Substitutions in a minibinder directed at a UBP-type domain-containing protein

The target was a UBP-type domain-containing protein from a Chloroflexota bacterium, and the sequence used may represent one domain of it.

Target sequence: MQATCSHLDQISPDRPVPQDVCPTCVAIGSSWVHLRQCLTCGATNCCDSSPNRHATKHFQESRHPIMQTLEEGEDWAWCFVERLTMEPQDGTFQVVDPFFEAGLWYARQAIDDGGSVPFPAGAATGDGFPLALWESTYRGRHRAGTLDPDQVAELEALPGWTW

Starting 78-residue minibinder: MKDSIKNQIFEVIEKDGEPYLKITYERNGKEKVSEFKKPNIVKHGMEELGLKEFSPDMHYFLLLAMRAIKEYEKRKAQ

Structure prediction before any mutation:
Amino acid sequence: MQATCSHLDQISPDRPVPQDVCPTCVAIGSSWVHLRQCLTCGATNCCDSSPNRHATKHFQESRHPIMQTLEEGEDWAWCFVERLTMEPQDGTFQVVDPFFEAGLWYARQAIDDGGSVPFPAGAATGDGFPLALWESTYRGRHRAGTLDPDQVAELEALPGWTW
Amino acid sequence: MKDSIKNQIFEVIEKDGEPYLKITYERNGKEKVSEFKKPNIVKHGMEELGLKEFSPDMHYFLLLAMRAIKEYEKRKAQ
């Protein structure tokens, strides 16, 4: 995983001012939870927790890769192509990987409770964190040569981890 | 129509020596507080907050939760 997204060149610095509604929801008389802005064209669309998920549909139709939240008190962006969460830093976006961090935390607890890596196929925690999927995701990135060196070090620190 | 969750604050607190993840937030103008002792982060996001599994929203929720947990662990190591 890179420290930066490879789609940042598709961000337009001169985007329209975001709207305070989802216009597609308004047009069909529907509701939304949170709003997102496409960072390529500036379109305002509703989030994936909303009934209509217009931001995701906008990505599917336009292939514009990056959206950002419009919610007060939040400051993050998402690349749909690379499935990366990003935060503003120093005039650009820096990648963060909360799925890796959460999985590492859950994996340590599973190992402390008597489990071992590699986790069995389909393994999940009692509250639904997908340990097996998580493990296969990062093993796949390691095989592809795209796993961040810091993430390699964290995984190798898990008791019993081997590639 | 908007049905929003905002101003989320994640922190780890101790109750009788046991760590709890505390989430304070506003939903539709009303302050809400959730506390849980054991790892129920994914369950809480999906069932109480309505987040889709592994959506961008779930990723951001996990970001806030993991930061609070890591900050607590750092304090306990000092």
């Amino acid at each position: 995983m890179q420290a930066t997204c490879s789609h940042l060149d598709q961000i337009s610095p001169d985007r329209p001012v975001p709207q305070d509604v989802c216009p597609t929801c308004v047009a069909i008389g529907s509701s939304w939870v949170h709003l997102r802005q496409c960072l390529t064209c500036g379109a305002t669309n509703c989030c994936d927790s909303s009934p209509n998920r217009h931001a995701t549909k906008h990505f599917q139709e336009s292939r514009h890769p990056i959206m950002q939240t419009l919610e007060e008190g939040e400051d993050w962006a998402w690349c749909f192509v690379e499935r990366l969460t990003m935060e503003p830093q120093d005039g650009t976006f820096q990648v963060v990987d909360p799925f890796f961090e959460a999985g590492l935390w859950y994996a340590r607890q599973a190992i402390d409770d008597g489990g071992s890596v590699p986790f069995p196929a389909g393994a999940a925690t009692g509250d639904g964190f997908p340990l097996a999927l998580w493990e296969s995701t990062y093993r796949g990135r390691h095989r592809a040569g795209t796993l961040d060196p810091d993430q390699v070090a964290e995984l190798e620190a898990l008791p019993g981890w081997t590639w | 129509m908007k049905d929003s969750i905002k101003n989320q604050i994640f922190e780890v607190i101790e109750k009788d020596g046991e760590p709890y993840l505390k989430i304070t937030y506003e939903r539709n103008g009303k302050e809400k507080v959730s506390e849980f002792k054991k790892p129920n982060i994914v369950k809480h996001g999906m069932e109480e907050l309505g987040l889709k599994e592994f959506s961008p929203d779930m990723h951001y929720f996990l970001l806030l939760a993991m930061r609070a947990i890591k900050e607590y662990e750092k304090r306990k190591a000092q």

The site on the target combined a helical surface (including Pro98, Phe99, Ala102, Trp105 and Tyr106), strand residues (including Arg36, Trp78 and Glu87) and loops around Asp48, Trp76 and Asp127. All structures and binding outcomes here were predicted computationally, and none was measured experimentally. Each round introduced substitutions into the incumbent, the best binder up to that point, and was judged against it.

1. The combination of p.Glu53Gln, p.Asp57Glu, p.Tyr60Leu and p.Leu62Glu was computed to be strongly unfavorable. In the binder's second helix, Glu57 kept the salt bridge to target Arg36 but approached the like-charged Asp48. Leu60 retained target Trp76 but not Glu74, and Glu62 gave up leucine's contact with target Ala102. Loop residue Gln53 gained a hydrogen bond to the target's Gly128 backbone. Placing a charge beside nonpolar surface at position 62 may have been costly, but no substitution was isolated.

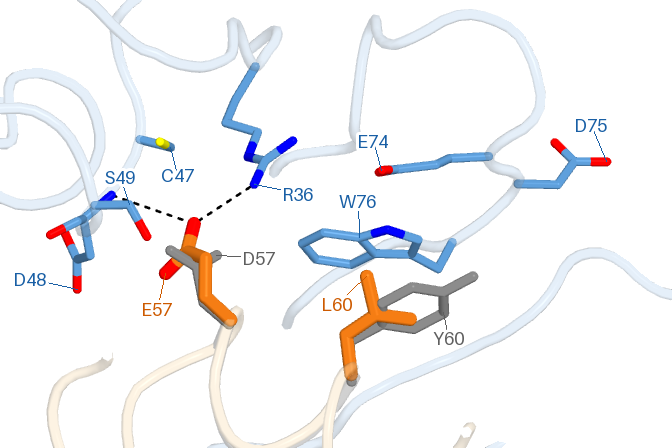
Binder p.Asp57Glu and p.Tyr60Leu near target Arg36, Asp48, Ser49, Glu74 and Trp76, with old side chains gray, new ones orange and target residues blue. Dashes in these pictures mark polar contacts in a single prediction; the text goes by what most predictions agree on, which may be fewer bonds.

2. Together, p.Pro39Lys, p.Asn40Lys, p.Pro56Glu and p.Asp57Glu were computed to be neutral. Lys39, in a binder loop, only grazed target Trp105 and Tyr106, against which proline had rested, and position 40 remained peripheral. Both glutamates paired with target Arg36, although Glu56 also lay near the acidic Asp48. Gains and losses may have offset each other, and the starting design remained the incumbent.

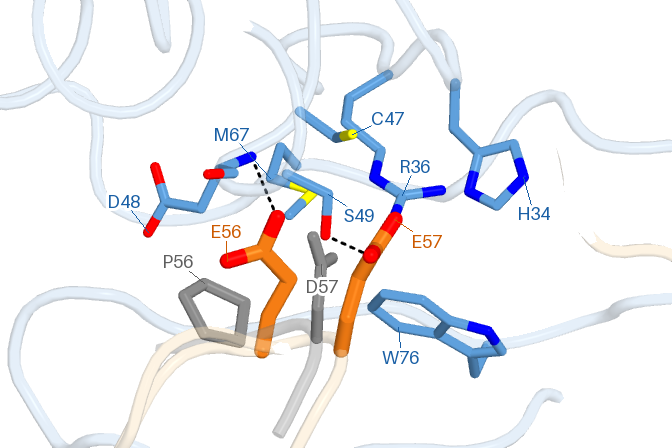
Binder p.Pro56Glu and p.Asp57Glu beside target His34, Arg36, Asp48, Ser49 and Trp76.

3. The single substitution p.Met46Ile had no appreciable predicted effect and was not retained. Neither side chain, in the binder's first helix, made lasting contact with the target. Binder Phe54 lost its contact with target Phe99, apparently at little cost.

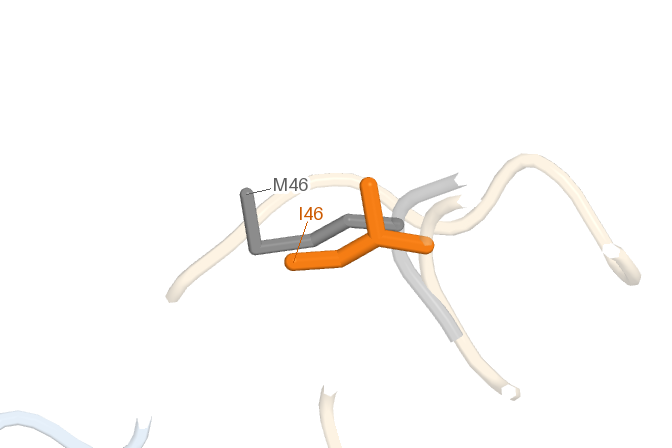
Binder p.Met46Ile, with no target residue close enough to be drawn.

4. For p.Lys52Ala, p.Leu63Ala, p.Ile69Phe and p.Lys70Trp, the predicted effect was strongly negative. Loop residue Ala52 settled against target Asp48, but the second helix lost ground: Ala63 reached target Pro98 without Val96, and neither new aromatic residue engaged the target. Ile69's packing on target Trp105 and Lys70's salt bridge to target Glu101 thus disappeared, as did backbone hydrogen bonds from binder residues 41 and 42 to target Asp127. The cost was plausibly cumulative.

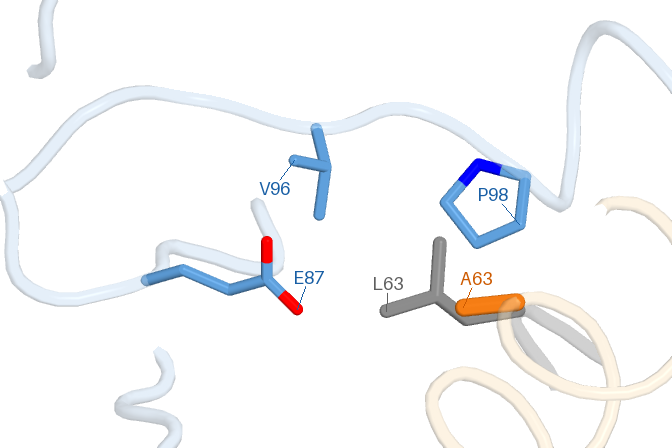
Binder p.Leu63Ala near target Glu87, Val96 and Pro98.

5. A variant carrying p.Lys43Pro, p.Leu51Thr, p.Phe54Lys and p.Leu62Phe was computed to be unfavorable. Phe62 extended beyond target Ala102 to Pro98, Phe99 and Phe129, whereas loop residue Lys54 exchanged phenylalanine's packing on target Phe99 and Pro130 for Leu133. Position 51 stayed marginal. Pro43, which has no amide hydrogen, lost the backbone hydrogen bond to target Asp127, and binder Val42 lost its own. These losses may have outweighed the added aromatic packing.

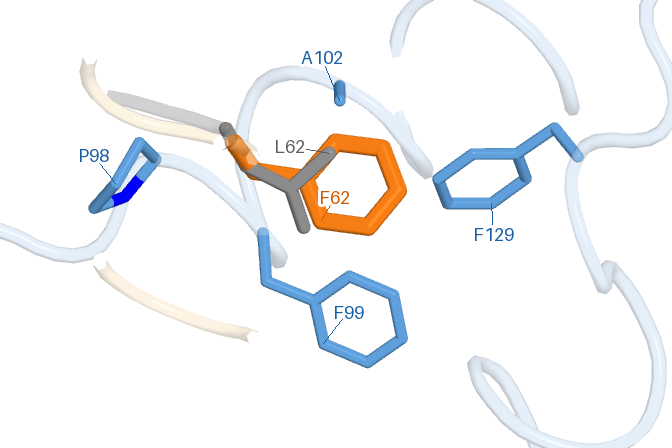
Binder p.Leu62Phe among target Pro98, Phe99, Ala102 and Phe129.

6. With p.Pro56Ser, the prediction was essentially unchanged, and the incumbent stood. Proline, in the second helix, had touched target Asp48, Met67, Trp76 and Trp78, while serine kept only the tryptophans. This suggested that proline's other contacts contributed little.

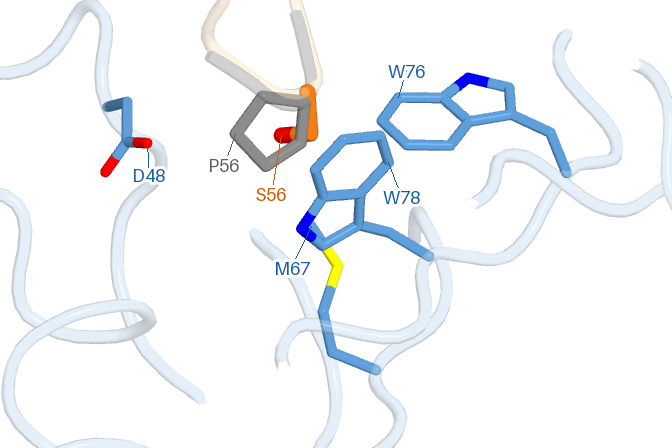
Binder p.Pro56Ser near target Asp48, Met67, Trp76 and Trp78.

7. The predicted effect of p.Lys38Pro, p.Pro39Lys, p.Pro56Asp and p.Met66Leu was positive, and all were carried forward. Pro38 lay against target Trp105, which Lys38 had not engaged, while Lys39 largely relinquished the former proline's contacts. Asp56 gained a salt bridge to target Arg36 and kept Met67, Trp76 and Trp78, despite the nearby Asp48. Leu66 preserved methionine's contacts with target Glu101, Ala102 and Trp105. Elsewhere, binder Glu53 paired with target Arg53. The new ionic contacts may have helped, but credit could not be apportioned.

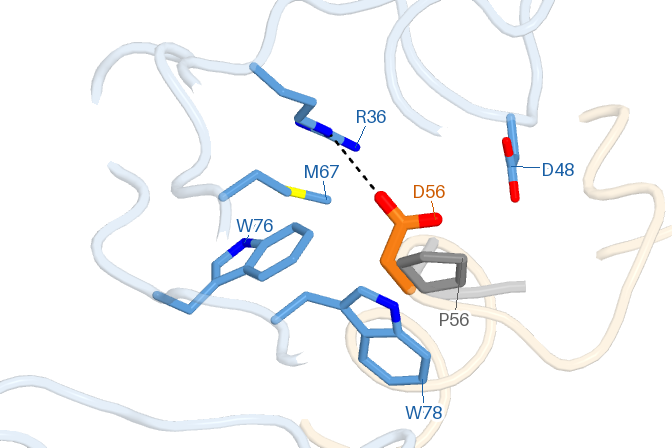
Binder p.Pro56Asp beside target Arg36, Asp48, Met67, Trp76 and Trp78.

8. Introducing p.Ile5Tyr with p.Asp56Arg was computed to be neutral, so neither was kept. Tyr5, in the binder's N-terminal loop, lost the backbone hydrogen bond to target His34. Arg56 paired with target Asp48 instead of Arg36 and approached the like-charged Arg83. The binder shifted, and its Leu49 took up contact with His34. The mixed charges of this target patch apparently offered a partner for either sign.

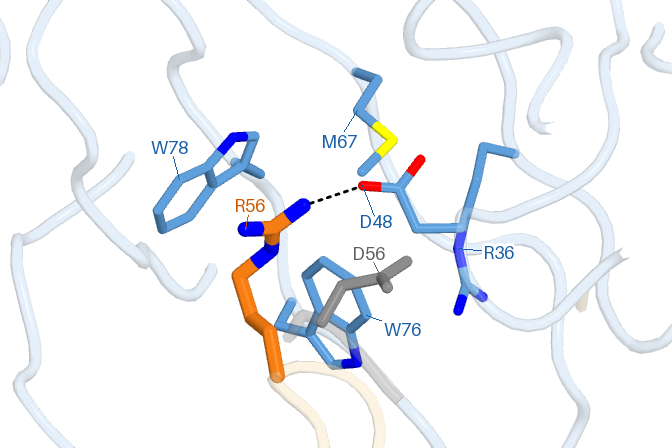
Binder p.Asp56Arg near target Arg36, Asp48, Met67, Trp76 and Trp78.

9. On its own, p.Lys52Ile was computed to be favorable, and it entered the incumbent. Lysine had only skimmed the target loop from Asp48 to Pro51, whereas isoleucine packed against Ser49. A branched, less flexible side chain may have seated this binder loop better, although the modest contact change explained the gain only in part.

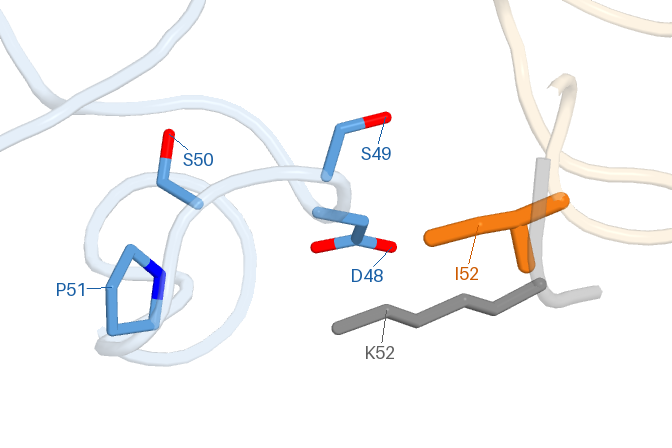
Binder p.Lys52Ile beside target Asp48, Ser49, Ser50 and Pro51.

10. The set p.Met1Leu, p.Lys6Pro, p.His59Trp and p.Leu63Met had a negative predicted effect. At the binder's N terminus, Leu1 lost target Pro51 and Pro6 made no stable contact. Trp59 added target Phe99 and Phe129 to histidine's contacts with Trp78 and Pro98, and Met63 moved from target Pro98 toward Thr85 and Glu87. Meanwhile, binder Val42 and Lys43 lost backbone hydrogen bonds to target Tyr106 and Asp127, respectively. Added bulk in the second helix may have disturbed the first.

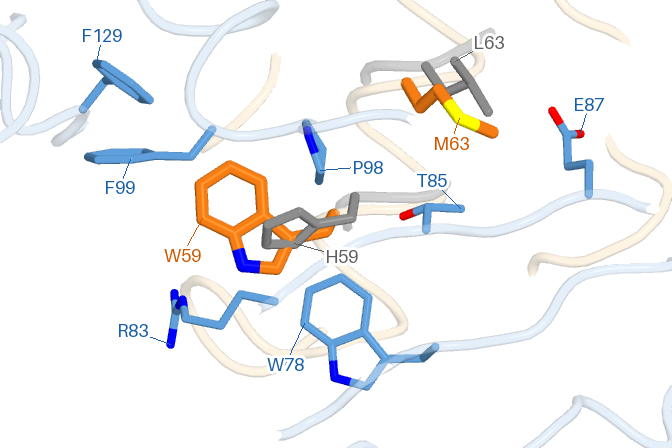
Binder p.His59Trp and p.Leu63Met near target Trp78, Thr85, Glu87, Pro98, Phe99 and Phe129.

11. Combining p.Lys6Phe, p.Glu53Val, p.Leu62Met and p.Arg67Phe was computed to be highly unfavorable. The binder could not be placed reliably, so its new contacts were uninterpretable. In the incumbent, Lys6 and Glu53 had been peripheral, Leu62 had touched target Ala102, and Arg67 had paired with target Glu87. Phenylalanine cannot form that salt bridge, which was one possible cause.

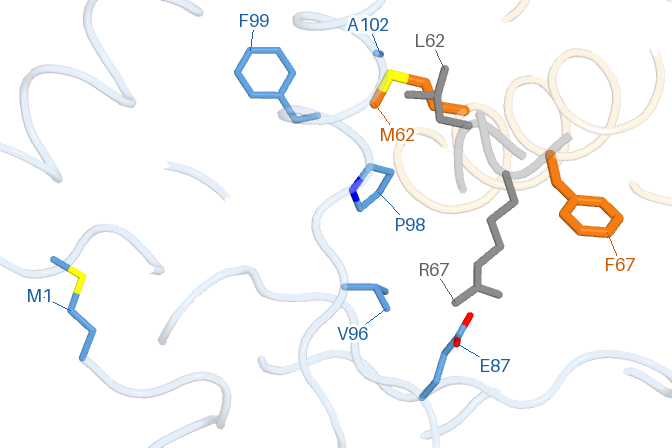
Binder p.Leu62Met and p.Arg67Phe, shown with target Glu87, Val96, Pro98, Phe99 and Ala102.

12. A large negative effect was predicted for p.Lys2Glu, p.Ile41Leu, p.Leu62Val and p.Glu73Gln. Positions 2 and 73 had little contact before or after, and Val62 touched target Pro98 instead of Ala102. Leu41, in the first helix, lost isoleucine's packing on target Trp105 and its backbone hydrogen bond to Asp127. Neighboring binder Val42 also lost its hold on target Asp127 and Phe129, suggesting that this helix had loosened.

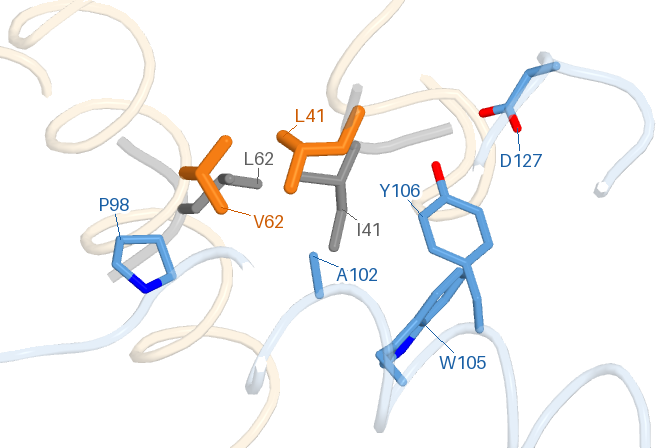
Binder p.Leu62Val and p.Ile41Leu near target Pro98, Ala102, Trp105, Tyr106 and Asp127.

13. Jointly, p.Glu53Tyr, p.Asp56Glu, p.Tyr60Gln and p.Leu62Tyr were computed to be strongly unfavorable. Tyr53 gained contacts with target Gly128 and Pro130, and Tyr62 added target Pro98 and Phe129. However, Glu56 lost the salt bridge to target Arg36 and pressed against Asp48. Gln60 hydrogen-bonded to target Trp76 but left Glu74, and binder Phe54 lost its backbone hydrogen bond to target Arg83. The new aromatic contacts apparently failed to compensate.

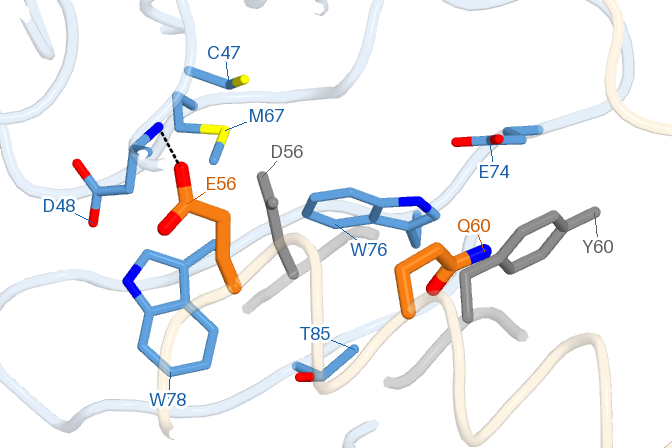
Binder p.Asp56Glu and p.Tyr60Gln near target Asp48, Met67, Glu74, Trp76 and Trp78.

14. Tested alone, p.Asp56Glu was computed to be unfavorable. Glutamate kept aspartate's salt bridge to target Arg36 and its packing on Met67, Trp76 and Trp78, but also lay against Asp48 and hydrogen-bonded to its backbone. The extra methylene may have brought the two acids too close. That inference was tentative, since Asp56 also neighbored target Asp48 in some models and glutamate had been tolerated in round 2, where it replaced proline.

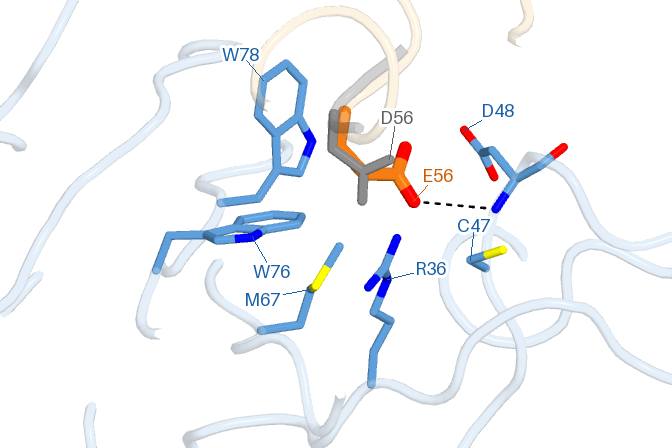
Binder p.Asp56Glu beside target Arg36, Asp48, Met67, Trp76 and Trp78.

15. In the current incumbent, p.Met46Ile was computed to be neutral, as in round 3. Both side chains again stayed clear of the target, and methionine was kept.

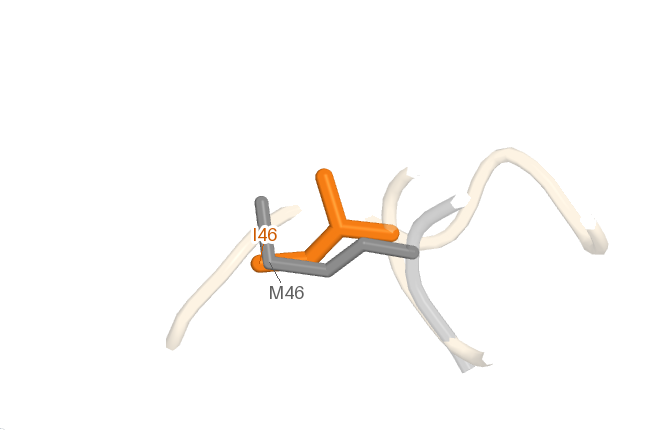
Binder p.Met46Ile, with no target residue within drawing range.

16. For p.Ile41Met with p.Asp57Glu, the predicted effect was positive, and both were adopted. The longer, flexible Met41 added target Tyr106 while preserving contact with Trp105 and the backbone hydrogen bond to Asp127. Glu57 kept the salt bridge to target Arg36, hydrogen-bonded to Ser49 rather than His34, touched Trp76 and no longer lay near the acidic Glu74. Better packing or reduced repulsion could have contributed. Binder Leu62 lost its contact with target Ala102, which was apparently dispensable.

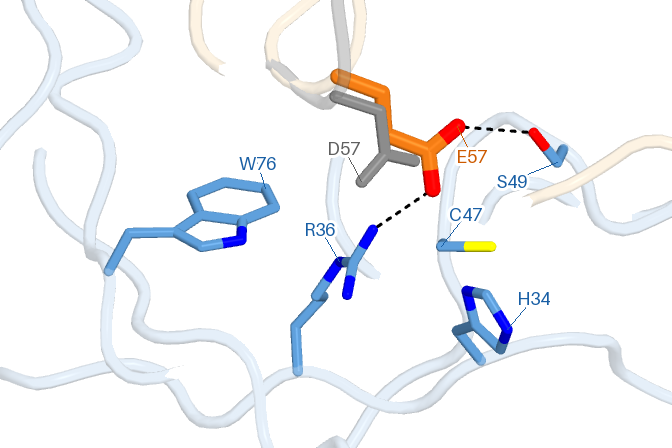
Binder p.Asp57Glu near target His34, Arg36, Ser49 and Trp76.

17. The pair p.Val42Ile and p.Ile52Leu was computed to be highly unfavorable. No dependable binding arrangement emerged. Val42 had nestled against target Tyr106 and Phe129, with backbone hydrogen bonds to Tyr106 and Asp127, while Ile52 by then only brushed the target's Ser49 loop. An added carbon may have overfilled the site at position 42, but position 52 had mattered in round 9 and could equally have been responsible.

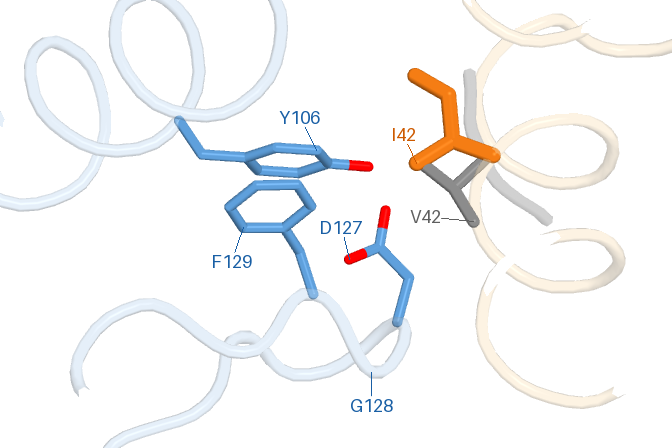
Binder p.Val42Ile, shown with target Tyr106, Asp127, Gly128 and Phe129.

18. With p.Lys39Ser and p.Glu57Gln, the predicted effect was strongly negative. Ser39 exchanged lysine's contact with target Trp105 for hydrogen bonds to Tyr106 and Asp127. The uncharged Gln57 kept target Ser49 but lost the Arg36 salt bridge and the Trp76 contact. The binder shifted, and its Pro38 and Met41 also left Trp105. Losses at both ends of the interface probably contributed.

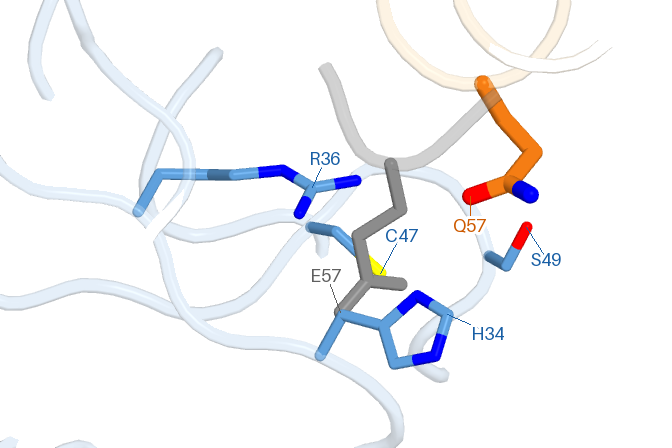
Binder p.Glu57Gln near target His34, Arg36, Cys47 and Ser49, with the old binder superimposed on the new pose.

The best design was that of round 16, carrying p.Lys38Pro, p.Pro39Lys, p.Ile41Met, p.Lys52Ile, p.Pro56Asp, p.Asp57Glu and p.Met66Leu. It was computed to be far more favorable than the starting design, and its interface was modelled with confidence.

Final sequence: MKDSIKNQIFEVIEKDGEPYLKITYERNGKEKVSEFKPKNMVKHGMEELGLIEFSDEMHYFLLLALRAIKEYEKRKAQ

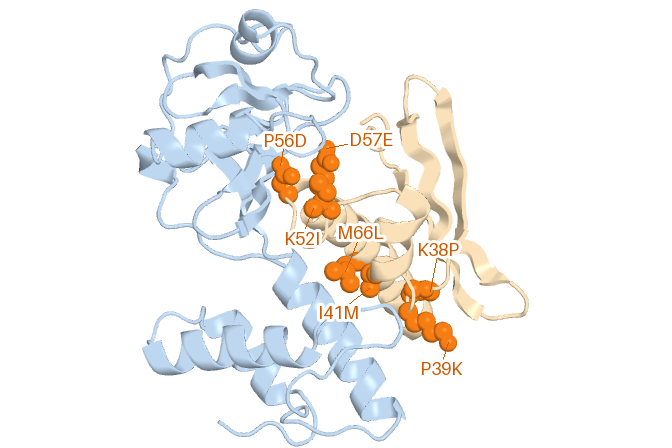
The whole final complex, with the target pale blue, the binder pale orange and side chains that differ from the start shown as orange spheres.

The predictions favored a binder that covered target Trp105 and Tyr106 with nonpolar side chains (Pro38, Met41, Val42, Leu66 and Ile69) and held target Asp127 through the backbone of residues 41 to 43. Binder Phe54, His59, Tyr60 and Leu63 supplied rings and aliphatic surface for target Phe99, Trp78, Trp76 and Val96, respectively. Complementary charges completed the interface: an acid at binder position 57 for target Arg36, Arg67 for target Glu87 and Lys70 for target Glu101. Single substitutions supported isoleucine over lysine at binder position 52 and aspartate over glutamate at 56, while methionine and isoleucine were interchangeable at 46.

The predictions disfavored variants that loosened the binder's first helix from target Asp127 and Trp105, removed the charges at binder positions 57, 67 or 70, or added aromatic bulk at 59 or 62. Every replacement of binder Leu62 also came in a poorer design. Because these substitutions were made in combination, the results argued for caution at those positions without establishing the cost of any one change.